# Shaping a nanobody against a MazF family protein

The target is a protein annotated as a MazF family transcriptional regulator, from Candidatus Desulfobacillus denitrificans. The sequence used here may represent one domain of it.

Target sequence: MTNSDDARIRSWDVVILPFPFTERNAAKVRPAVVVSSEALHGRAGKFFLAMITSAGHAPVEGDVGISDIETAGLPVDSRVRPSKLATVERSAFRKRIGTLPKADRLHVLSSLHRFLAS

The site combines several strands with neighbouring loops, mixing nonpolar side chains with polar and positively charged ones. The binder is a 119-residue nanobody whose three variable loops are called CDR1, CDR2 and CDR3.

Starting nanobody: EVQLVESGGGLVQPGGSLRLSCAASGRTSTIWIMGWFRQAPGQEREFVALIFLRRPITDYSDSAKGRFTISRDNAKNTVYLQMNSLKPEDTGVYFCAALDIYTLELAYWGQGTQVTVSS

Backbone model:
Amino acid sequence: MTNSDDARIRSWDVVILPFPFTERNAAKVRPAVVVSSEALHGRAGKFFLAMITSAGHAPVEGDVGISDIETAGLPVDSRVRPSKLATVERSAFRKRIGTLPKADRLHVLSSLHRFLAS
Amino acid sequence: EVQLVESGGGLVQPGGSLRLSCAASGRTSTIWIMGWFRQAPGQEREFVALIFLRRPITDYSDSAKGRFTISRDNAKNTVYLQMNSLKPEDTGVYFCAALDIYTLELAYWGQGTQVTVSS
């Protein structure tokens, strides 16, 4: 049995969790990547997540291809979707399944920056 | 297509145990993760447990930790939920669900099996 605290969730970790709901939460378990900084995690106990989608879905403006899906812990060609952000608390986390390849991180940050108010 | 069939529900007294089964058939090679969800009357469906079929990873809701164990038998394409120390709050319909590897969505759901815990 894996200890519930044996892996600390960090920036750029890929996780499985229910994505934030309008009104229904448990029926939409999807992978996501942590895009918030460690300062937010420790001080506020909150995490910013960008949704991950598969190549089976149509691309959306701002999507970033994942260059190494094995490192990310994903079974299929996938994209980070920075336009689908959520804030979650530590208690909402399920499991870390991998980490976003270093090569992709700046592309995700660039995409997020483009979507923020100027 | 994938079909999921749950079994093993029933009526038990508080403190009792039940073992739920979820048999998958059809194109089962497309399944990445299987899990259990439950729904009490008048409430939203909630997560209970999940298991990766090709990695040694499981996870549980806070209410399930320490009491429930999810496991799999890949030869039978079956996932189990061993539920111990059952409480009236565990009453509900338990649904098996499967996450498709190609869409990364919970694409398949069983019909559900009733679990009732009452004194």

Residues are numbered sequentially along each chain, without an antibody numbering scheme. All structures and binding effects described here are computed, and none has been measured. Every substitution is in the binder, and each variant is built from and compared with the best design so far.

## 1. Position 106

Q: What does Leu106→Ile do in CDR3?

A: It is predicted to strengthen binding. Both side chains rest against target Val29, while binder Trp32 loses its contact with target Ile97, so the contacts do not explain the gain. Isoleucine is just as nonpolar as leucine but branches closer to the backbone, which may suit this spot. Ile106 is carried forward.

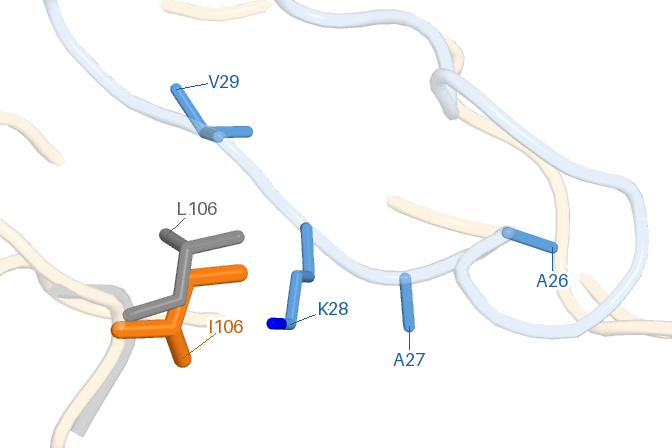
Leu106→Ile beside target Ala27, Lys28 and Val29, with the old side chain in gray, the new one in orange and target residues in blue. Each close-up shows one of several predicted models, with close polar atoms joined by dashes; the text counts only contacts that most of the models share.

## 2. Positions 32, 55, 99 and 106

Q: How does Trp32→Leu + Arg55→Leu + Leu99→Thr + Ile106→Phe fare across the three loops?

A: Computed binding goes down sharply, and the variant cannot be placed reliably on the target. Beforehand, binder Trp32 covers target Ile16, Pro31, Leu74 and Pro75, binder Arg55 hydrogen-bonds to the backbone of target Ile97, and binder Leu99 and Ile106 meet target Val29. Leucine can neither match tryptophan's breadth nor donate arginine's side-chain bond, but no single substitution can be blamed.

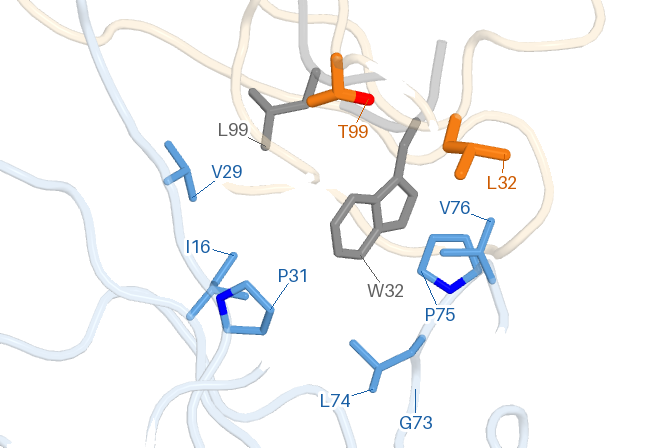
Trp32→Leu and Leu99→Thr, shown with target Ile16, Val29, Pro31, Leu74 and Pro75.

## 3. Position 104

Q: What follows from Leu104→Pro in CDR3?

A: Predicted affinity decreases greatly, and no dependable complex emerges. Binder Leu104 normally nestles among target Pro31, Ser54, Pro75 and Val76. Proline is also nonpolar, but it reaches less far and restricts the backbone, so it probably underfills this pocket or distorts the loop.

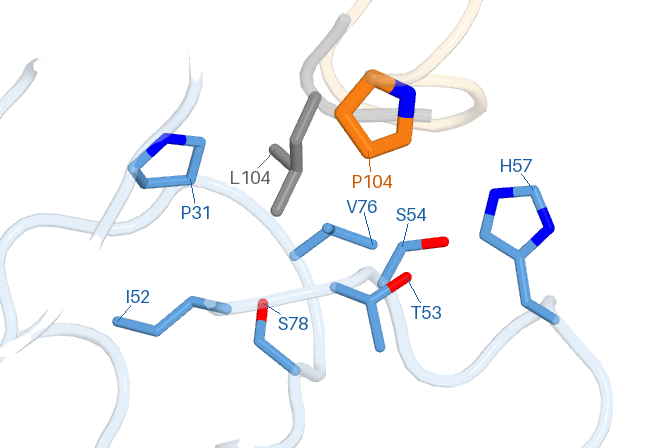
Leu104→Pro laid onto the earlier design's pose, near target Pro31, Ile52, Ser54 and Val76.

## 4. Position 103

Q: Does Thr103→Ser in CDR3 alter the prediction?

A: Computed binding stays about the same. Either residue only grazes target Ser54 and His57, which suggests that threonine's extra methyl group contributes little. Binder Trp32 regains contact with target Ile97 without evident benefit, and Thr103 stays.

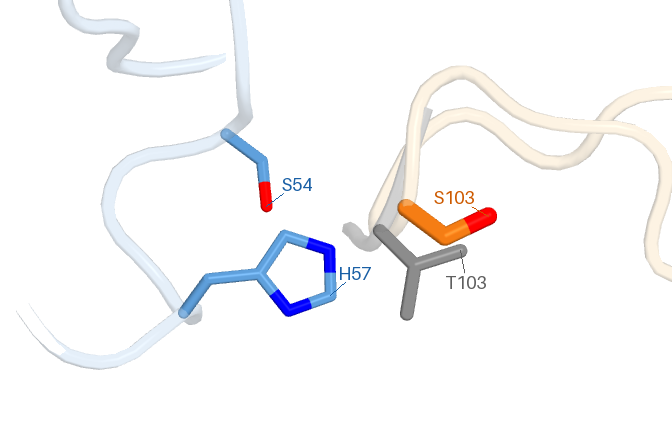
Thr103→Ser beside target Ser54 and His57.

## 5. Positions 59, 102, 104 and 106

Q: What comes of Asp59→Tyr + Tyr102→Ile + Leu104→Ile + Ile106→Thr, spanning CDR2 and CDR3?

A: The combination is predicted to weaken binding severely, leaving its placement uncertain. In the best design so far, binder Asp59 forms a salt bridge with target Arg94, and the backbone of binder Tyr102 bonds to target Ser54. The variant removes that negative charge, reshapes the side chain in the Leu104 pocket and puts a polar group where Ile106 meets target Val29. Any of these could contribute.

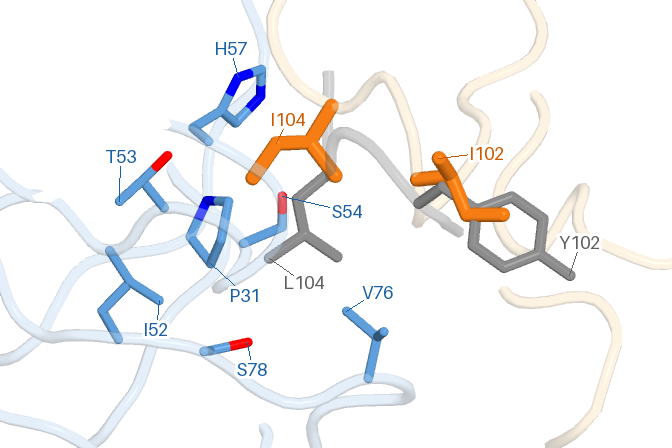
Leu104→Ile and Tyr102→Ile laid onto the earlier design's pose, with target Pro31, Ser54, His57 and Val76.

## 6. Position 102

Q: What is the effect of Tyr102→Gly in CDR3?

A: Predicted affinity increases. The hydrogen bond to target Ser54 comes from the binder's backbone, so it survives removal of the whole side chain. No new contact accounts for the improvement, though glycine's flexibility may let the loop settle more comfortably. Gly102 joins Ile106 in the best design so far.

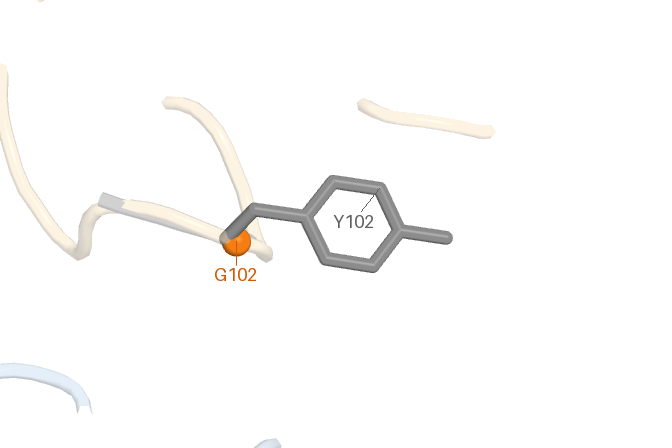
Tyr102→Gly, with no target residue close enough to be drawn.

## 7. Positions 58, 59, 101 and 104

Q: Where does Thr58→Ser + Asp59→Gly + Ile101→Asn + Leu104→Phe, in CDR2 and CDR3, leave the design?

A: Computed binding falls steeply. Binder Ser58 keeps the backbone bond to target Lys95, and Asn101 still meets target Pro75. Phe104 retains leucine's partners and adds target Ile52, Thr53 and Leu74. Binder Phe47 gains target Phe93, which Gly59 skims, and binder Thr103 gains a backbone bond to target His57. Target Arg94 loses both a salt bridge with binder Asp62 and the like-charge approach of binder Lys65.

Added contacts therefore need not improve a prediction. The larger ring may crowd its pocket, but its effect is not isolated.

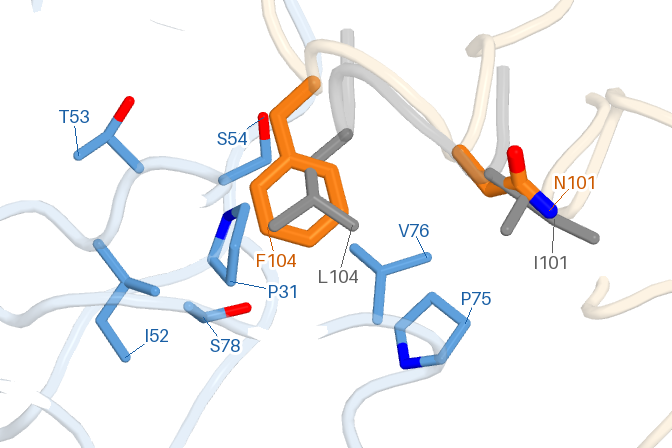
Leu104→Phe and Ile101→Asn among target Pro31, Ile52, Thr53, Ser54, Pro75 and Val76.

## 8. Position 104

Q: How does the design respond to Leu104→His?

A: Binding is predicted to weaken greatly, with no trustworthy arrangement of the two proteins. Histidine puts a flat, polar ring where leucine lies against target Pro31, Ser54, Pro75 and Val76. Together with the proline result, this suggests that the pocket needs both leucine's shape and its nonpolar character.

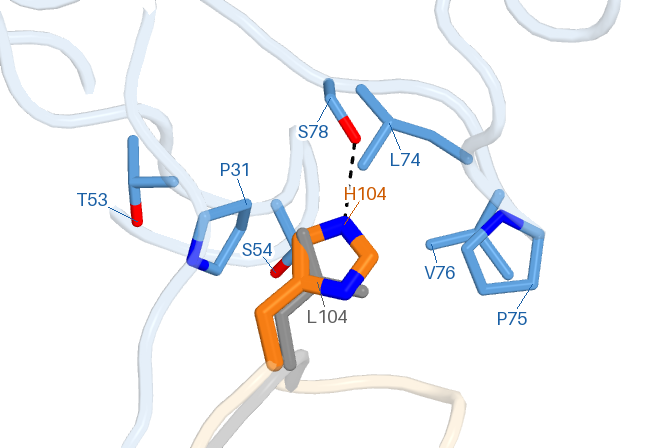
Leu104→His near target Pro31, Ser54, Pro75 and Val76.

## 9. Positions 50, 59, 102 and 103

Q: What happens with Leu50→Val + Asp59→Ser + Gly102→Asn + Thr103→Ile, in CDR2 and CDR3?

A: Predicted affinity drops a long way. Binder Leu50 only brushes target Ile16, whereas Val50 meets target Phe93, as do binder Ser59 and Phe47. Ser59 also lies against target Lys95. Asn102 keeps the backbone bond to target Ser54, Ile103 stays peripheral, and binder Glu105 gains a salt bridge with target Lys28.

Meanwhile, binder Trp32 loses target Leu74, and binder Asp62 and Lys65 no longer interact with target Arg94. Giving up glycine at 102 may cost something, but these mixed changes identify no single cause.

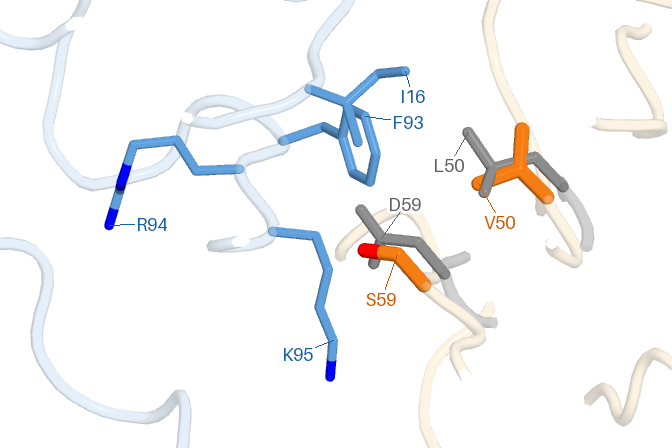
Asp59→Ser and Leu50→Val, shown with target Ile16, Phe93, Arg94 and Lys95.

## 10. Positions 30, 34, 59 and 101

Q: What does Thr30→Val + Met34→Val + Asp59→Gly + Ile101→Arg do across the three loops?

A: Computed binding goes up. Binder positions 30 and 34 make no lasting target contact before or after. Arg101 rests against target Pro75 as isoleucine did, plausibly through the nonpolar stretch of its side chain. Position 59 trades glancing contact with target Arg94 and Lys95 for a light touch on target Phe93, and binder Phe47 and Leu50 now press against that ring. Target Arg94 again loses its salt bridge with binder Asp62 and its nearness to binder Lys65.

Glycine may make room for this nonpolar cluster, yet it also appears in variant 7, so it guarantees nothing. All four substitutions are carried forward, with no individual credit.

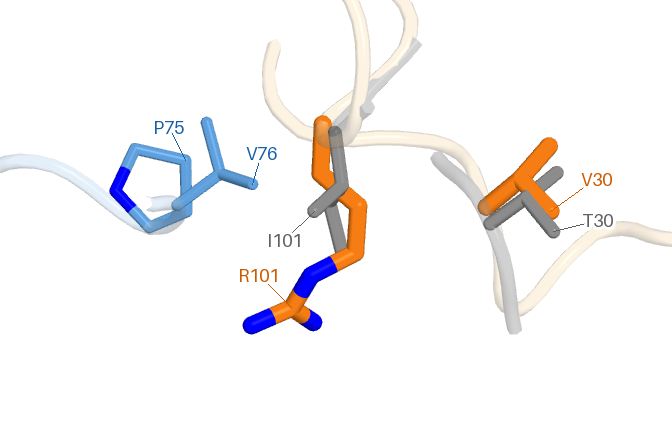
Ile101→Arg and Thr30→Val, with target Pro75 and Val76.

## 11. Position 103

Q: What does Thr103→Ser do in this updated design?

A: Predicted affinity is essentially unchanged. As in variant 4, both small hydroxyl-bearing residues make only marginal contact with target Ser54 and His57. Thr103 is retained.

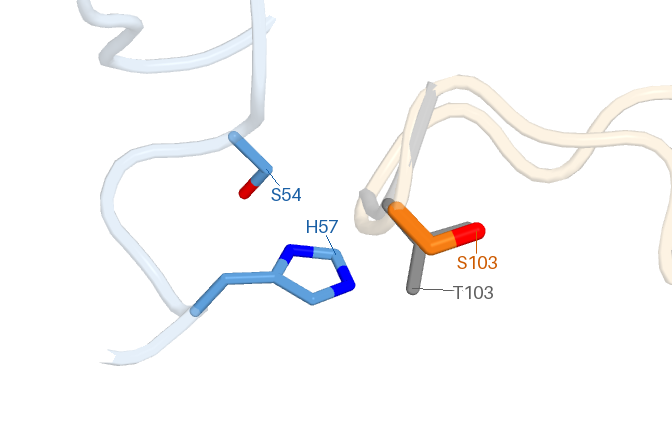
Thr103→Ser next to target Ser54 and His57.

## 12. Position 104

Q: How does Leu104→Pro fare alongside the accumulated substitutions?

A: Computed binding again goes down sharply, and the model finds no convincing placement. Binder Leu104 now touches target Thr53 as well as Pro31, Ser54, Pro75 and Val76. The gains elsewhere apparently cannot make up for a short, rigid residue here.

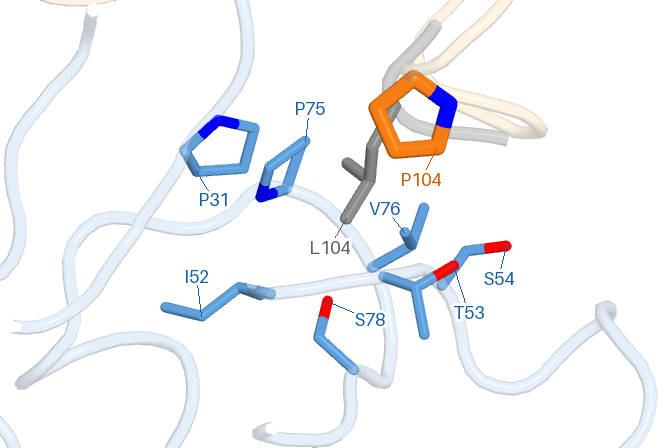
Leu104→Pro among target Pro31, Thr53, Ser54, Pro75 and Val76.

## 13. Position 103

Q: What is the result of Thr103→Arg?

A: Computed binding holds roughly level. Where threonine only skims target Ser54 and His57, binder Arg103 makes a backbone hydrogen bond to His57. That bond does not use arginine's charged tip and brings no clear advantage, so the substitution is not kept.

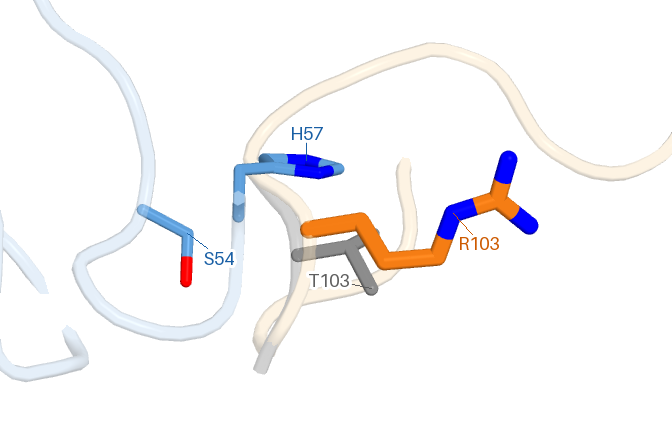
Thr103→Arg beside target Ser54 and His57.

## 14. Position 99

Q: Does Leu99→Ile in CDR3 make a difference?

A: Predicted affinity hardly moves. Both residues lie against target Val29, which seems to accept either branching pattern from this position. The same swap improves the prediction at binder position 106, so its value depends on location. Leu99 stays.

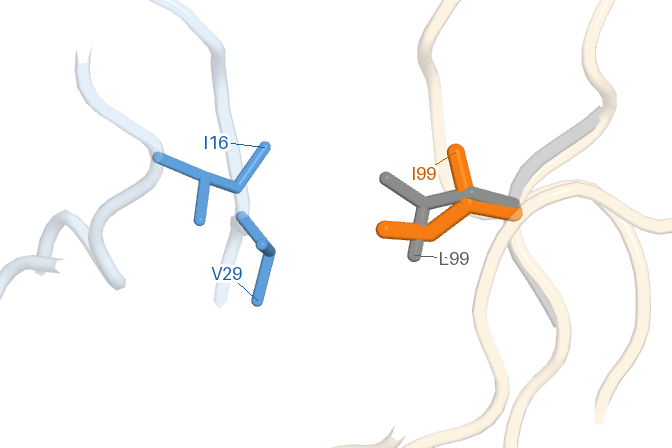
Leu99→Ile near target Ile16 and Val29.

## 15. Position 32

Q: What follows from Trp32→His in CDR1?

A: It is predicted to weaken binding drastically, and the complex can no longer be modelled with confidence. Binder Trp32 spans target Ile16, Leu74, Pro75 and Ile97, all nonpolar. Histidine is aromatic too, but its smaller, more polar ring probably covers this patch poorly. Leucine, tried within variant 2, would likewise offer less surface.

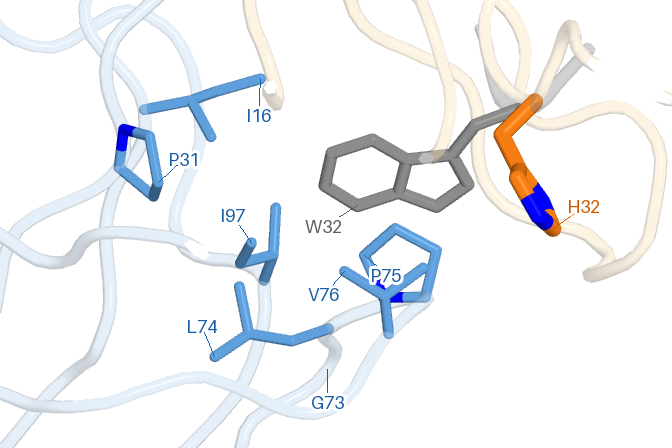
Trp32→His facing target Ile16, Leu74, Pro75 and Ile97.

## 16. Positions 55, 57, 59 and 103

Q: How does Arg55→Leu + Ile57→Phe + Gly59→Ser + Thr103→Ser, in CDR2 and CDR3, compare?

A: Predicted affinity decreases markedly. Binder Arg55 hydrogen-bonds to the backbones of target Gly73 and Ile97, whereas Leu55 has no persistent partner. Phe57 keeps the contact with target Lys95, and Ser103 remains peripheral. Ser59 lies against target Arg94 and bonds to its backbone. Binder Phe47 shifts from target Phe93 to Arg94, binder Leu50 also leaves Phe93, and binder Trp32 loses target Leu74.

Thr103→Ser is neutral alone, so the lost arginine bonds and disrupted Phe93 cluster are likelier causes, though they cannot be separated.

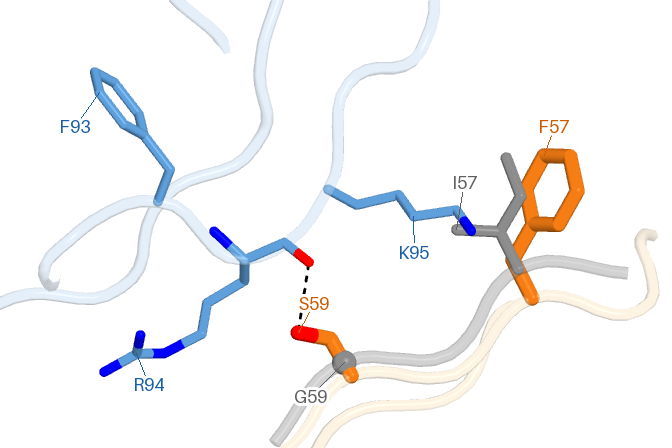
Gly59→Ser and Ile57→Phe beside target Phe93, Arg94 and Lys95.

## 17. Position 103

Q: What does Thr103→Leu do?

A: Computed binding remains much the same. Leucine, like threonine, only brushes target Ser54 and His57, so its added nonpolar surface appears to go unused. Thr103 stays.

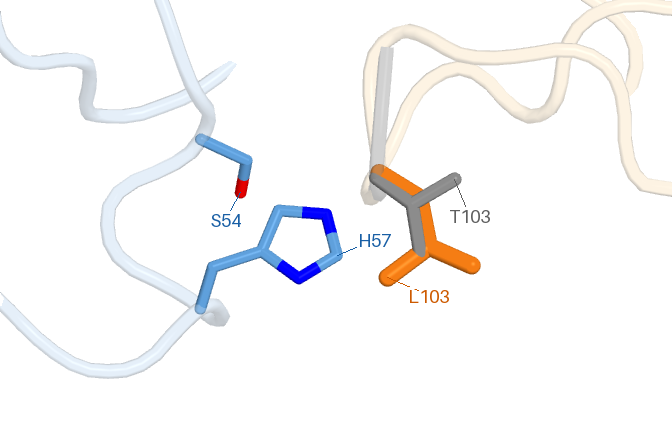
Thr103→Leu near target Ser54 and His57.

## The resulting design

The best design overall is variant 10, which differs from the start by Thr30→Val + Met34→Val + Asp59→Gly + Ile101→Arg + Tyr102→Gly + Leu106→Ile. It is predicted to bind far more strongly than the starting nanobody, and its interface is modelled with confidence.

Final sequence: EVQLVESGGGLVQPGGSLRLSCAASGRTSVIWIVGWFRQAPGQEREFVALIFLRRPITGYSDSAKGRFTISRDNAKNTVYLQMNSLKPEDTGVYFCAALDRGTLEIAYWGQGTQVTVSS

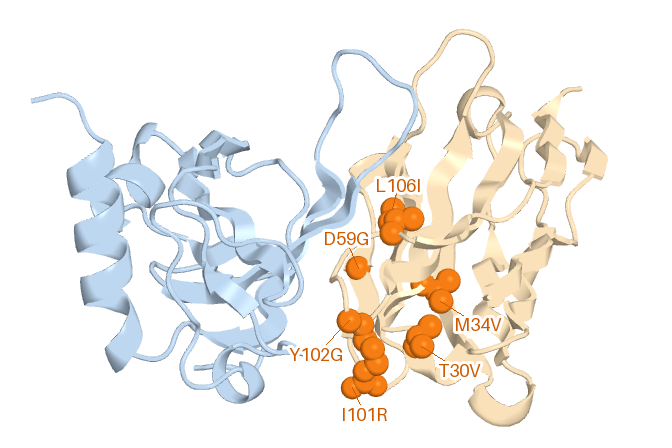
The whole final complex, with the target in pale blue, the binder in pale orange and side chains that differ from the start as orange spheres.

## What this target wants from a binder

The predictions favor two nonpolar anchors: a broad tryptophan at binder position 32, over target Ile16, Leu74, Pro75 and Ile97, and a leucine at 104, among target Pro31, Thr53, Ser54, Pro75 and Val76. Around them, binder Ile33 and Phe52 cover target Ile16, while binder Phe37 and either leucine or isoleucine at 99 meet target Val29.

They also favor glycine at binder position 102, whose backbone bonds to target Ser54, and isoleucine over leucine at 106. Position 103 tolerates serine, arginine and leucine without predicted gain. Less certain, because the evidence comes from combined substitutions, are the values of binder Arg55 bonding to the target backbone, Arg101 against target Pro75, and Gly59 beside the cluster that binder Phe47 and Leu50 form with target Phe93.

Above all, the predictions argue against histidine at 32 and proline or histidine at 104. Isoleucine and phenylalanine at 104, and leucine at 32 or 55, appear only in combinations with much weaker computed binding and also warrant caution.